# Designing a minibinder for an archaeal helix-turn-helix regulator

The target is a helix-turn-helix transcriptional regulator from a Euryarchaeota archaeon.

Target sequence: MGSTPVEPPVPIVPFKNCPIATSLGVLGRKWSLLIIRDIGWKRADRFNALLRTIPGLTPRMLALRLSELEDADMIHRVETHNSPKLVRWALTKKGEDIMPVLMRLVAFGSRWFPERIFEDERPRTLAEIYPENGGNHPWITGAPD

Starting binder: DDEDEDIDDYINYMAYEKYARLVKLLREEFGISDDDLDDENDELGDAIFNAIAAEVRAAMRQQ

Backbone model:
Amino acid sequence: MGSTPVEPPVPIVPFKNCPIATSLGVLGRKWSLLIIRDIGWKRADRFNALLRTIPGLTPRMLALRLSELEDADMIHRVETHNSPKLVRWALTKKGEDIMPVLMRLVAFGSRWFPERIFEDERPRTLAEIYPENGGNHPWITGAPD
Amino acid sequence: DDEDEDIDDYINYMAYEKYARLVKLLREEFGISDDDLDDENDELGDAIFNAIAAEVRAAMRQQ
């Protein structure tokens, strides 16, 4: 029973520019959040590994997205050796602040698109998906670092 | 095996750096925006990237 509509919050500080629109200027291009996802979940941290974990991503598009994310200080390079040069990507502190946003996308998708996400097509909450970590994990609570 | 993956990754990484410099030149000389470059179906752009990667690979064989 979603009985009473929630009144939108009102900021006590005026916005010169919308924070959502500003954030989408960095995050709203195709592939950007999926690249952050795979770096943040430690699924991939090298150029070719990102190509393997994100189907449909081409090397050219990955090059553009990495340049944009680095220029926005969302990711940074970590060299591991020089022969051959091996470069890994890691999230900056700014980039890590996106992980709670990705968890809210998990929650949204799991509630509203269960037919596409779960074999049994049942909707799930974050607590049902992450029972042990979901109560205290900073990505779930949204706690600031 | 690890050396081969490292070499393949290095080739694409070097192609990425060269492609990024090319994109910077296009933006500075022609005012091309990131939106102009952001076409997933840009077969010419993909071919340019792949040609750069092929040149990097060829240069490594001569060393």
């Amino acid at each position: 029973m979603g009985s009473t509509p929630v009144e939108p919050p009102v900021p006590i500080v005026p916005f010169k520019n919308c924070p959502i629109a500003t954030s989408l200027g960095v995050l709203g291009r195709k592939w950007s959040l999926l690249i952050i996802r795979d770096i943040g979940w430690k699924r991939a941290d090298r150029f070719n590994a990102l190509l393997r974990t994100i189907p449909g991503l081409t090397p050219r598009m990955l090059a553009l997205r990495l340049s944009e994310l680095e220029d926005a200080d969302m990711i940074h390079r970590v060299e591991t050796h020089n022969s051959p040069k091996l470069v890994r990507w890691a999230l900056t502190k700014k980039g890590e602040d996106i992980m709670p946003v990705l968890m809210r996308l998990v929650a949204f998708g799991s509630r509203w698109f269960p037919e596409r996400i779960f074999e049994d097509e049942r909707p799930r909450t974050l607590a049902e998906i992450y029972p042990e970590n979901g109560g205290n994990h900073p990505w779930i609570t949204g706690a600031p670092d | 095996d690890d050396e081969d993956e490292d070499i393949d990754d290095y080739i694409n990484y070097m192609a990425y750096e060269k492609y990024a410099r090319l994109v910077k030149l296009l933006r500075e000389e022609f005012g091309i925006s990131d939106d102009d470059l952001d076409d997933e179906n840009d077969e010419l752009g993909d071919a340019i990237f792949n040609a750069i990667a092929a040149e990097v690979r060829a240069a490594m064989r001569q060393q």

Every structure and change in binding described here is a computer prediction, not a measurement.

## L to K at position 37, G to L at position 45

Is this mutant better, worse or the same at binding compared with the template, our best design so far?

Prediction: Much worse. In the template, the backbone of binder loop residue L37 hydrogen-bonds to target R60, which G45 in helix 2 only grazes. The mutant has no reliably placed complex, so contacts cannot tell us which substitution is responsible. The starting binder remains the template.

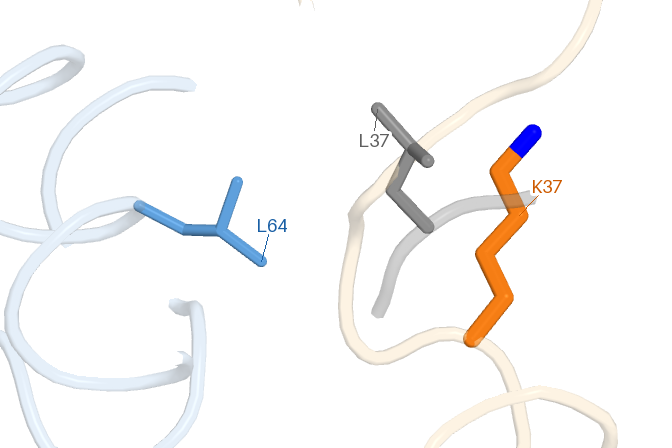
L to K at position 37, overlaid on the template's pose near target L64, with the old side chain gray, the new one orange and target residues blue. The close-ups each come from a single predicted structure, whose polar contacts are dashed; some don't hold up in repeat predictions, and the text doesn't count them.

## I to F at position 7, N to R at position 12

How would binding shift if the binder took on both substitutions?

Prediction: It would likely weaken sharply. In helix 1, F7 brushes target P84 much as I7 does, while R12 keeps the contacts with target F47 and N48 and adds L51. Elsewhere, binder D8 and E40 lose hydrogen bonds to target N48 and W31. Bulkier side chains may unsettle the fit, though neither can be blamed separately.

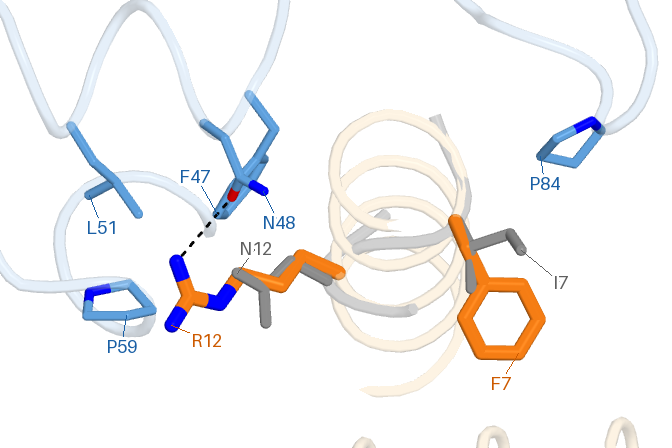
I to F at position 7 and N to R at position 12, with target F47, N48, L51 and P84.

## F to A at position 49

Is the A49 mutant a weaker or stronger partner for the target?

Prediction: Weaker, it appears. From helix 2, binder F49 rests against target F47, P59 and R60, whereas alanine reaches only R60. A methyl group probably cannot cover the nonpolar surface that the ring does.

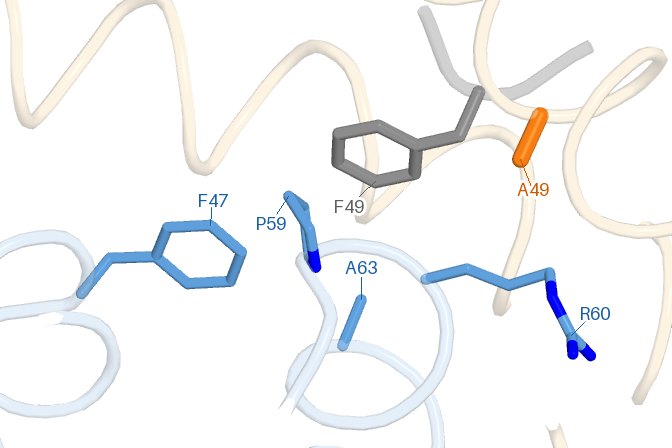
F to A at position 49, with target F47, P59 and R60.

## Y to H at position 13

Where does the H13 mutant stand relative to the template in binding?

Prediction: Behind it. Binder Y13, in helix 1, lies against target V87 and W89 and hydrogen-bonds to R77. Histidine keeps the packing but loses the bond, plausibly because it lacks the reach of tyrosine's hydroxyl.

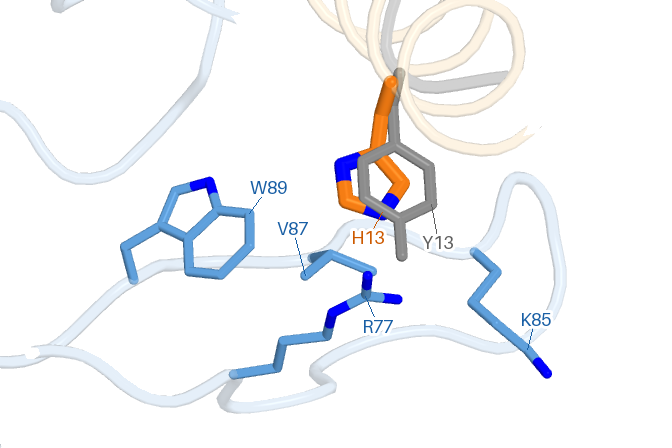
Y to H at position 13, with target R77, V87 and W89.

## Y to H at position 13, D to N at position 35

Is this pairing likely to gain or lose affinity?

Prediction: Likely to lose a great deal. Binder H13 now touches only target V87. The loss exceeds that from H13 alone, suggesting that N35 adds a cost. Neither residue at this loop position makes a lasting contact, but removing a negative charge may weaken attraction to the target's basic surface.

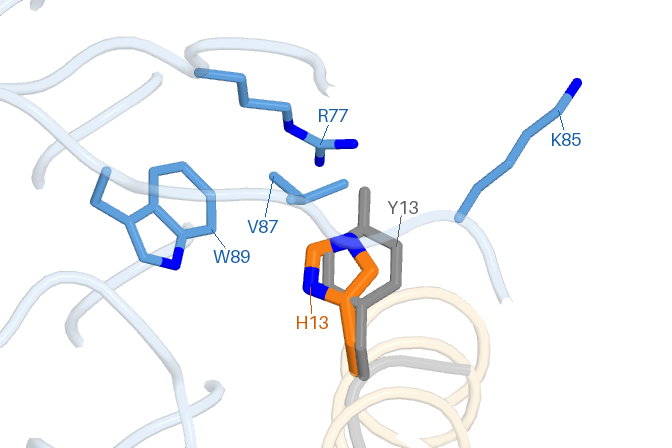
Y to H at position 13 in the double mutant, with target R77, V87 and W89.

## E to K at position 40

If the K40 mutant were made, would it lose grip on the target?

Prediction: Yes, its grip would loosen greatly. Binder loop residue E40 forms a salt bridge with target K30, hydrogen-bonds to W31 and nestles against M61. Lysine keeps none of this, probably because its positive charge is repelled by K30.

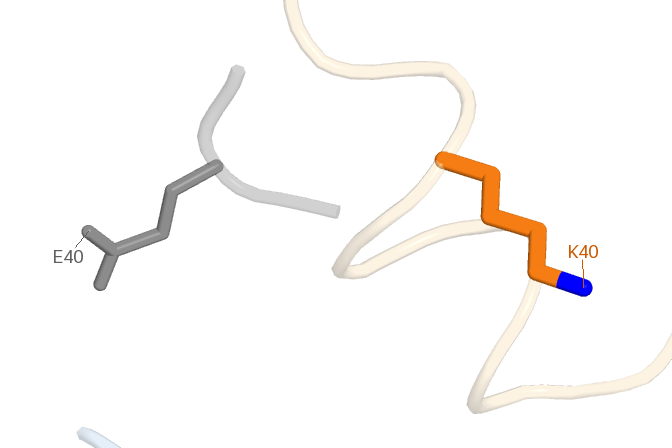
E to K at position 40, with the old binder overlaid on the new pose and no target residue near enough to draw.

## D to E at positions 8 and 38

Does this mutant bind better than the template, worse or the same?

Prediction: About the same, so the template stays. Binder E8, in helix 1, keeps its backbone hydrogen bond to target N48. In the loop, E38 preserves the salt bridges to target R29 and R65. It adds packing against R29 but approaches the negative target E68, effects that may cancel.

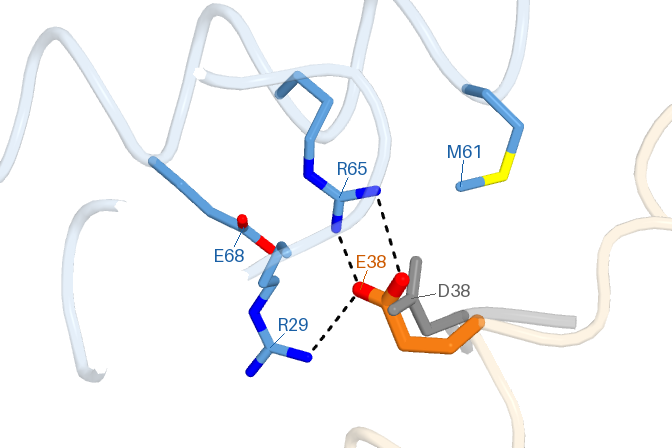
D to E at position 38, with target R29, R65 and E68.

## Y to A at position 16

What would happen to binding if the binder took on A16?

Prediction: It would probably strengthen, and this mutant becomes the template. Binder Y16, in helix 1, touches target F47, A63, L66, R77 and W89 and hydrogen-bonds to R77. Alanine retains only F47 and A63. However, binder Y13 now leans on R77, and binder K24 gains a salt bridge to target D71. The large ring may have kept the helix from settling, so more contacts need not mean a better fit.

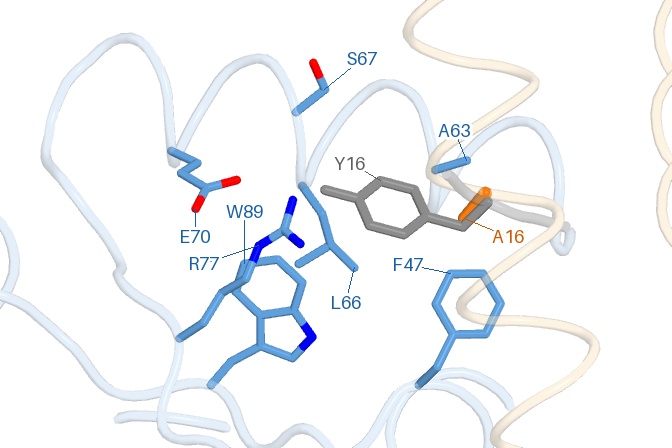
Y to A at position 16, with target F47, A63, L66, R77 and W89.

## N to I at position 12, L to Y at position 37

Do these substitutions make a weaker or stronger partner?

Prediction: Far weaker, it appears. Binder I12 still touches target F47, but its hydrocarbon side chain cannot hydrogen-bond to N48. Y37 loses the backbone bond to target R60, and neighboring D38 loses its salt bridges to target R29 and R65. Both helix 1 and the loop give up polar anchors, and either loss could matter.

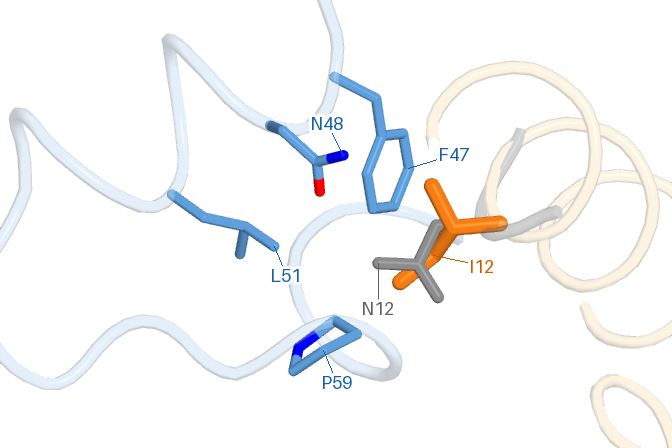
N to I at position 12, with target F47 and N48.

## D to I at position 6

Where does the I6 mutant stand against the template?

Prediction: Roughly level, and it is not kept. Early in helix 1, binder D6 pairs with target R46 and touches P84 and L86. Isoleucine keeps only P84, and binder D9 also loses its salt bridge to R46. These charge pairs seem dispensable, perhaps because water competes for them.

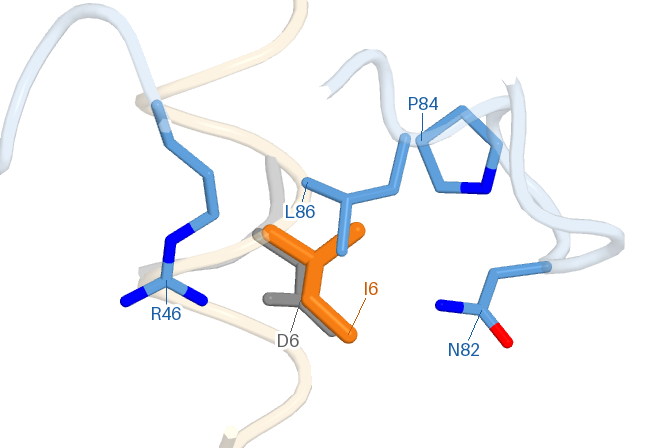
D to I at position 6, with target R46, P84 and L86.

## D to M at position 1, A to I at position 20

Would you expect this mutant to gain or lose affinity?

Prediction: Likely to gain, and both substitutions enter the template. At the binder's N-terminus, D1 has no lasting contact, while M1 lies against target R46. In helix 1, A20 scarcely reaches target A63 and S67, whereas I20 packs against both and against L64. Added nonpolar contact is a plausible cause, though the credit cannot be divided.

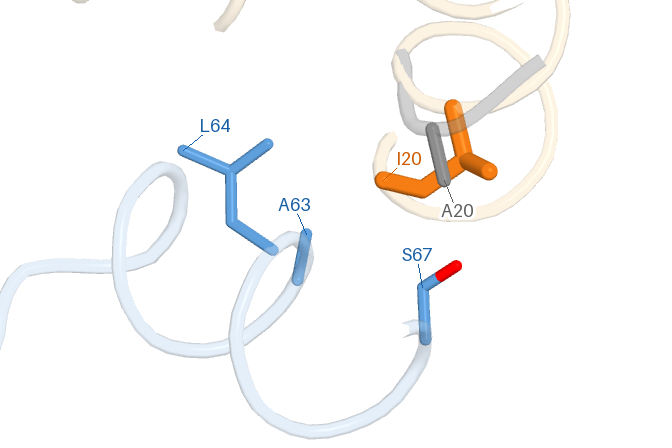
A to I at position 20, with target A63, L64 and S67.

## D to I at position 6, L to V at position 37

Would a binder carrying I6 and V37 lose its grip?

Prediction: No, its grip would tighten, and it becomes the template. Binder I6 trades contacts with target R46 and L86 for P84, while binder M1 and D9 pick up L86. V37 keeps the backbone bond to target R60. I6 alone made little difference on the previous template, which hints at a role for valine, but the background has changed and the contacts do not settle the matter.

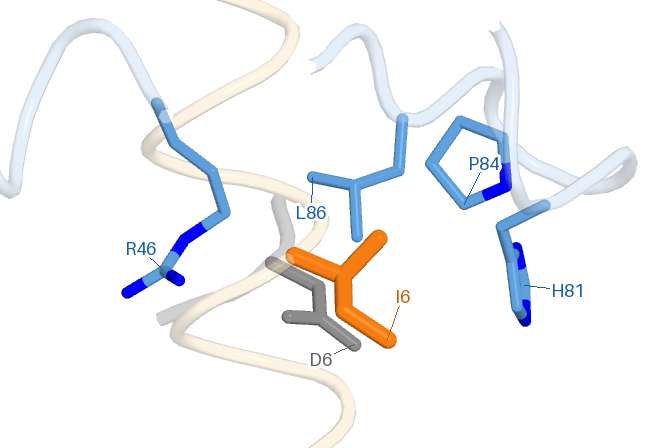
D to I at position 6 in the double mutant, with target R46, P84 and L86.

## Y to D at position 19

Is the D19 mutant better, worse or the same for binding?

Prediction: Much worse. Binder Y19, in helix 1, covers target R60 and L64. Aspartate gains a salt bridge to R60 but leaves L64, and binder V37 loses its backbone bond to R60. The ring may help hold that arginine in place for the loop, a job that opposite charge alone apparently cannot do.

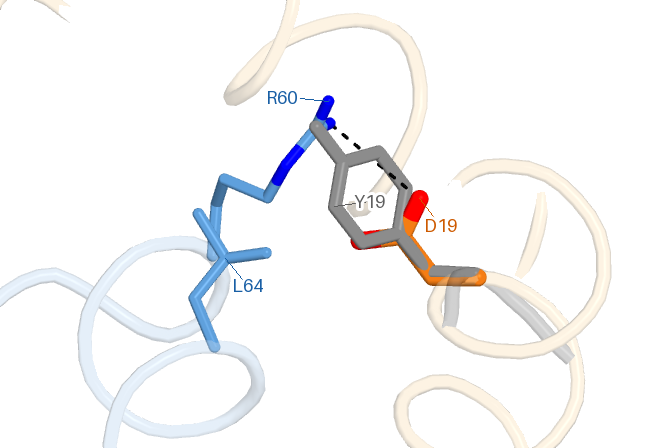
Y to D at position 19, with target R60 and L64.

## I to V at position 6

How would binding respond to V6?

Prediction: It would probably not shift, so I6 stays. Both branched side chains touch target P84, and isoleucine's extra carbon seems to add little.

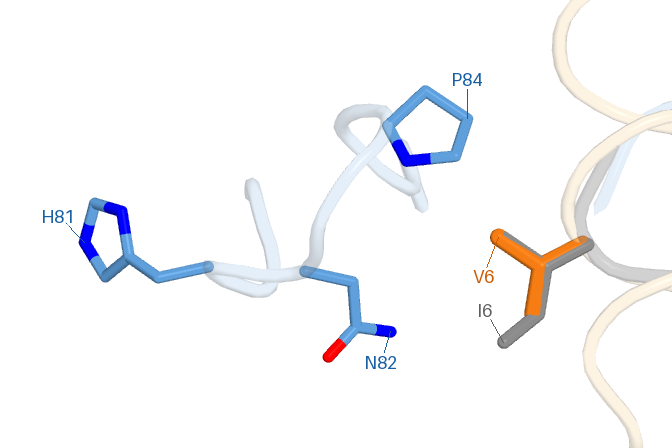
I to V at position 6, with target P84.

## M to L at position 1, K to L at position 24

Is this mutant a weaker or stronger partner?

Prediction: Apparently neither, and the template is unchanged. Binder L1 meets target R46 and L86 just as methionine does. In helix 1, L24 gives up the salt bridge to target D71, suggesting that this pair is not essential.

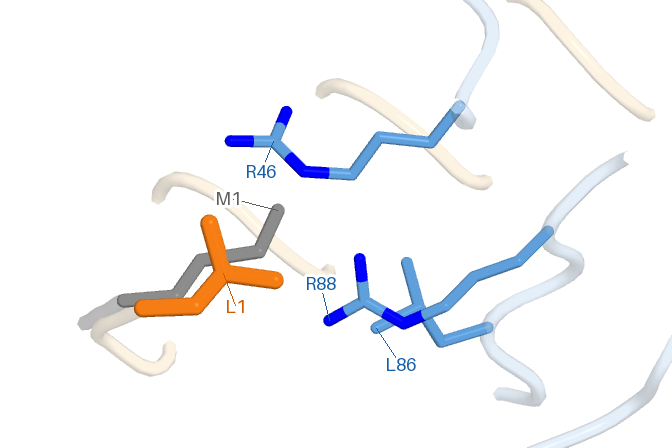
M to L at position 1, with target R46 and L86.

## M to S at position 1, F to T at position 49

Where does this mutant stand in binding relative to the template?

Prediction: Far behind. Binder S1 loses target R46 and L86, while T49 keeps R60 but loses P59. Both substitutions replace a large nonpolar side chain with a small polar one. The earlier A49 result makes position 49 a suspect, but S1 may contribute too.

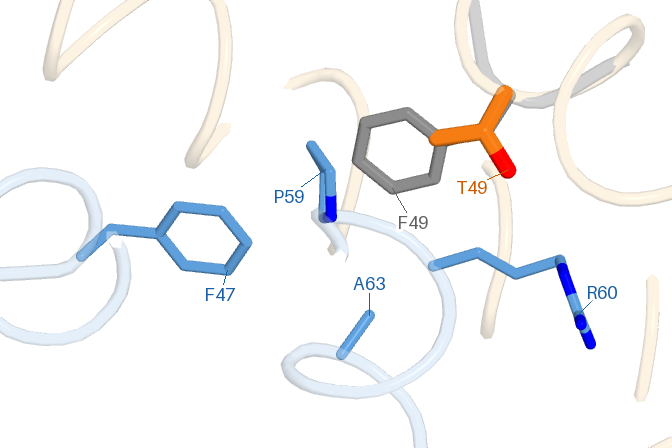
F to T at position 49, with target P59 and R60.

## E to D at position 40

Is the D40 mutant likely to gain or lose affinity?

Prediction: Likely to lose. Aspartate keeps the salt bridge to target K30 but no longer touches M61. Binder D35 and V37 also lose their bonds to target R29 and R60. The shorter side chain may pull the loop out of position. Together with the K40 result, this suggests that both charge and length matter.

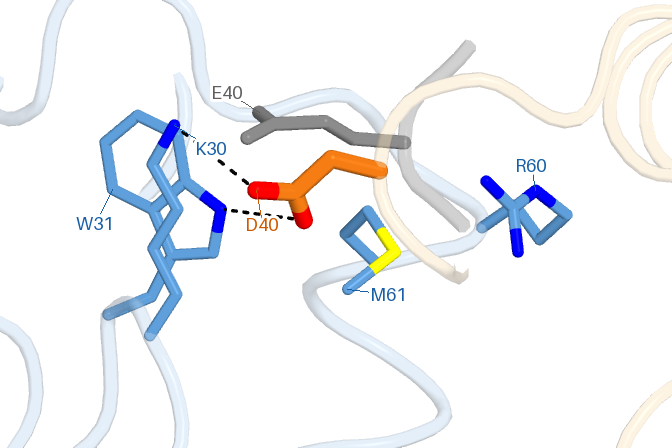
E to D at position 40, with target K30, R60 and M61.

## What this target wants from a binder

The best design carries M1, I6, A16, I20 and V37. It is predicted to bind far better than the starting binder, with a confidently modelled interface.

Final binder: MDEDEIIDDYINYMAAEKYIRLVKLLREEFGISDDDVDDENDELGDAIFNAIAAEVRAAMRQQ

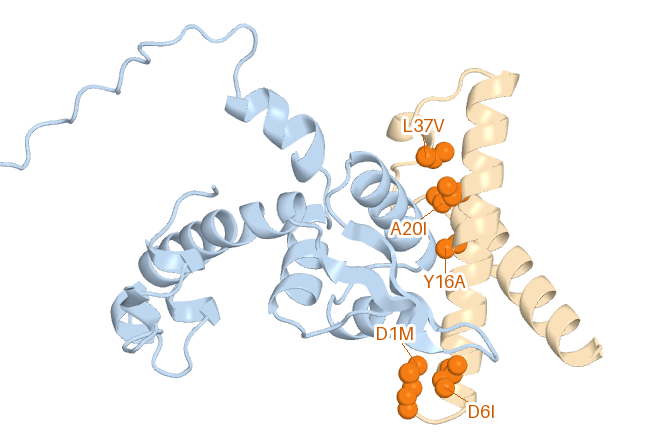
The final complex, with the target pale blue, the binder pale orange and the side chains that differ from the start as orange spheres.

Along binder helix 1, the predictions favor tyrosine at position 13 to reach target R77, a small residue at 16 facing target F47 and A63, and tyrosine at 19 over target R60 and L64. They also support keeping N12 beside target N48 and adding I20 against target A63, L64 and S67, although both positions were only tested in double mutants.

In the binder's loop, they favor acidic residues at 35, 38 and 40 facing target R29, R65 and K30, with glutamate's full length at 40. The loop's backbone bonds to target R60 appear worth preserving, and V37 is compatible with them. In helix 2, F49 is preferred against target P59 and R60. Binder positions 6 and 24 look more forgiving, and position 1 accepts methionine or leucine.

The models argue against a positive charge at binder position 40, tyrosine's bulk at 16, and smaller replacements for the aromatic residues at 13, 19 and 49, even when the exchange offers a new salt bridge.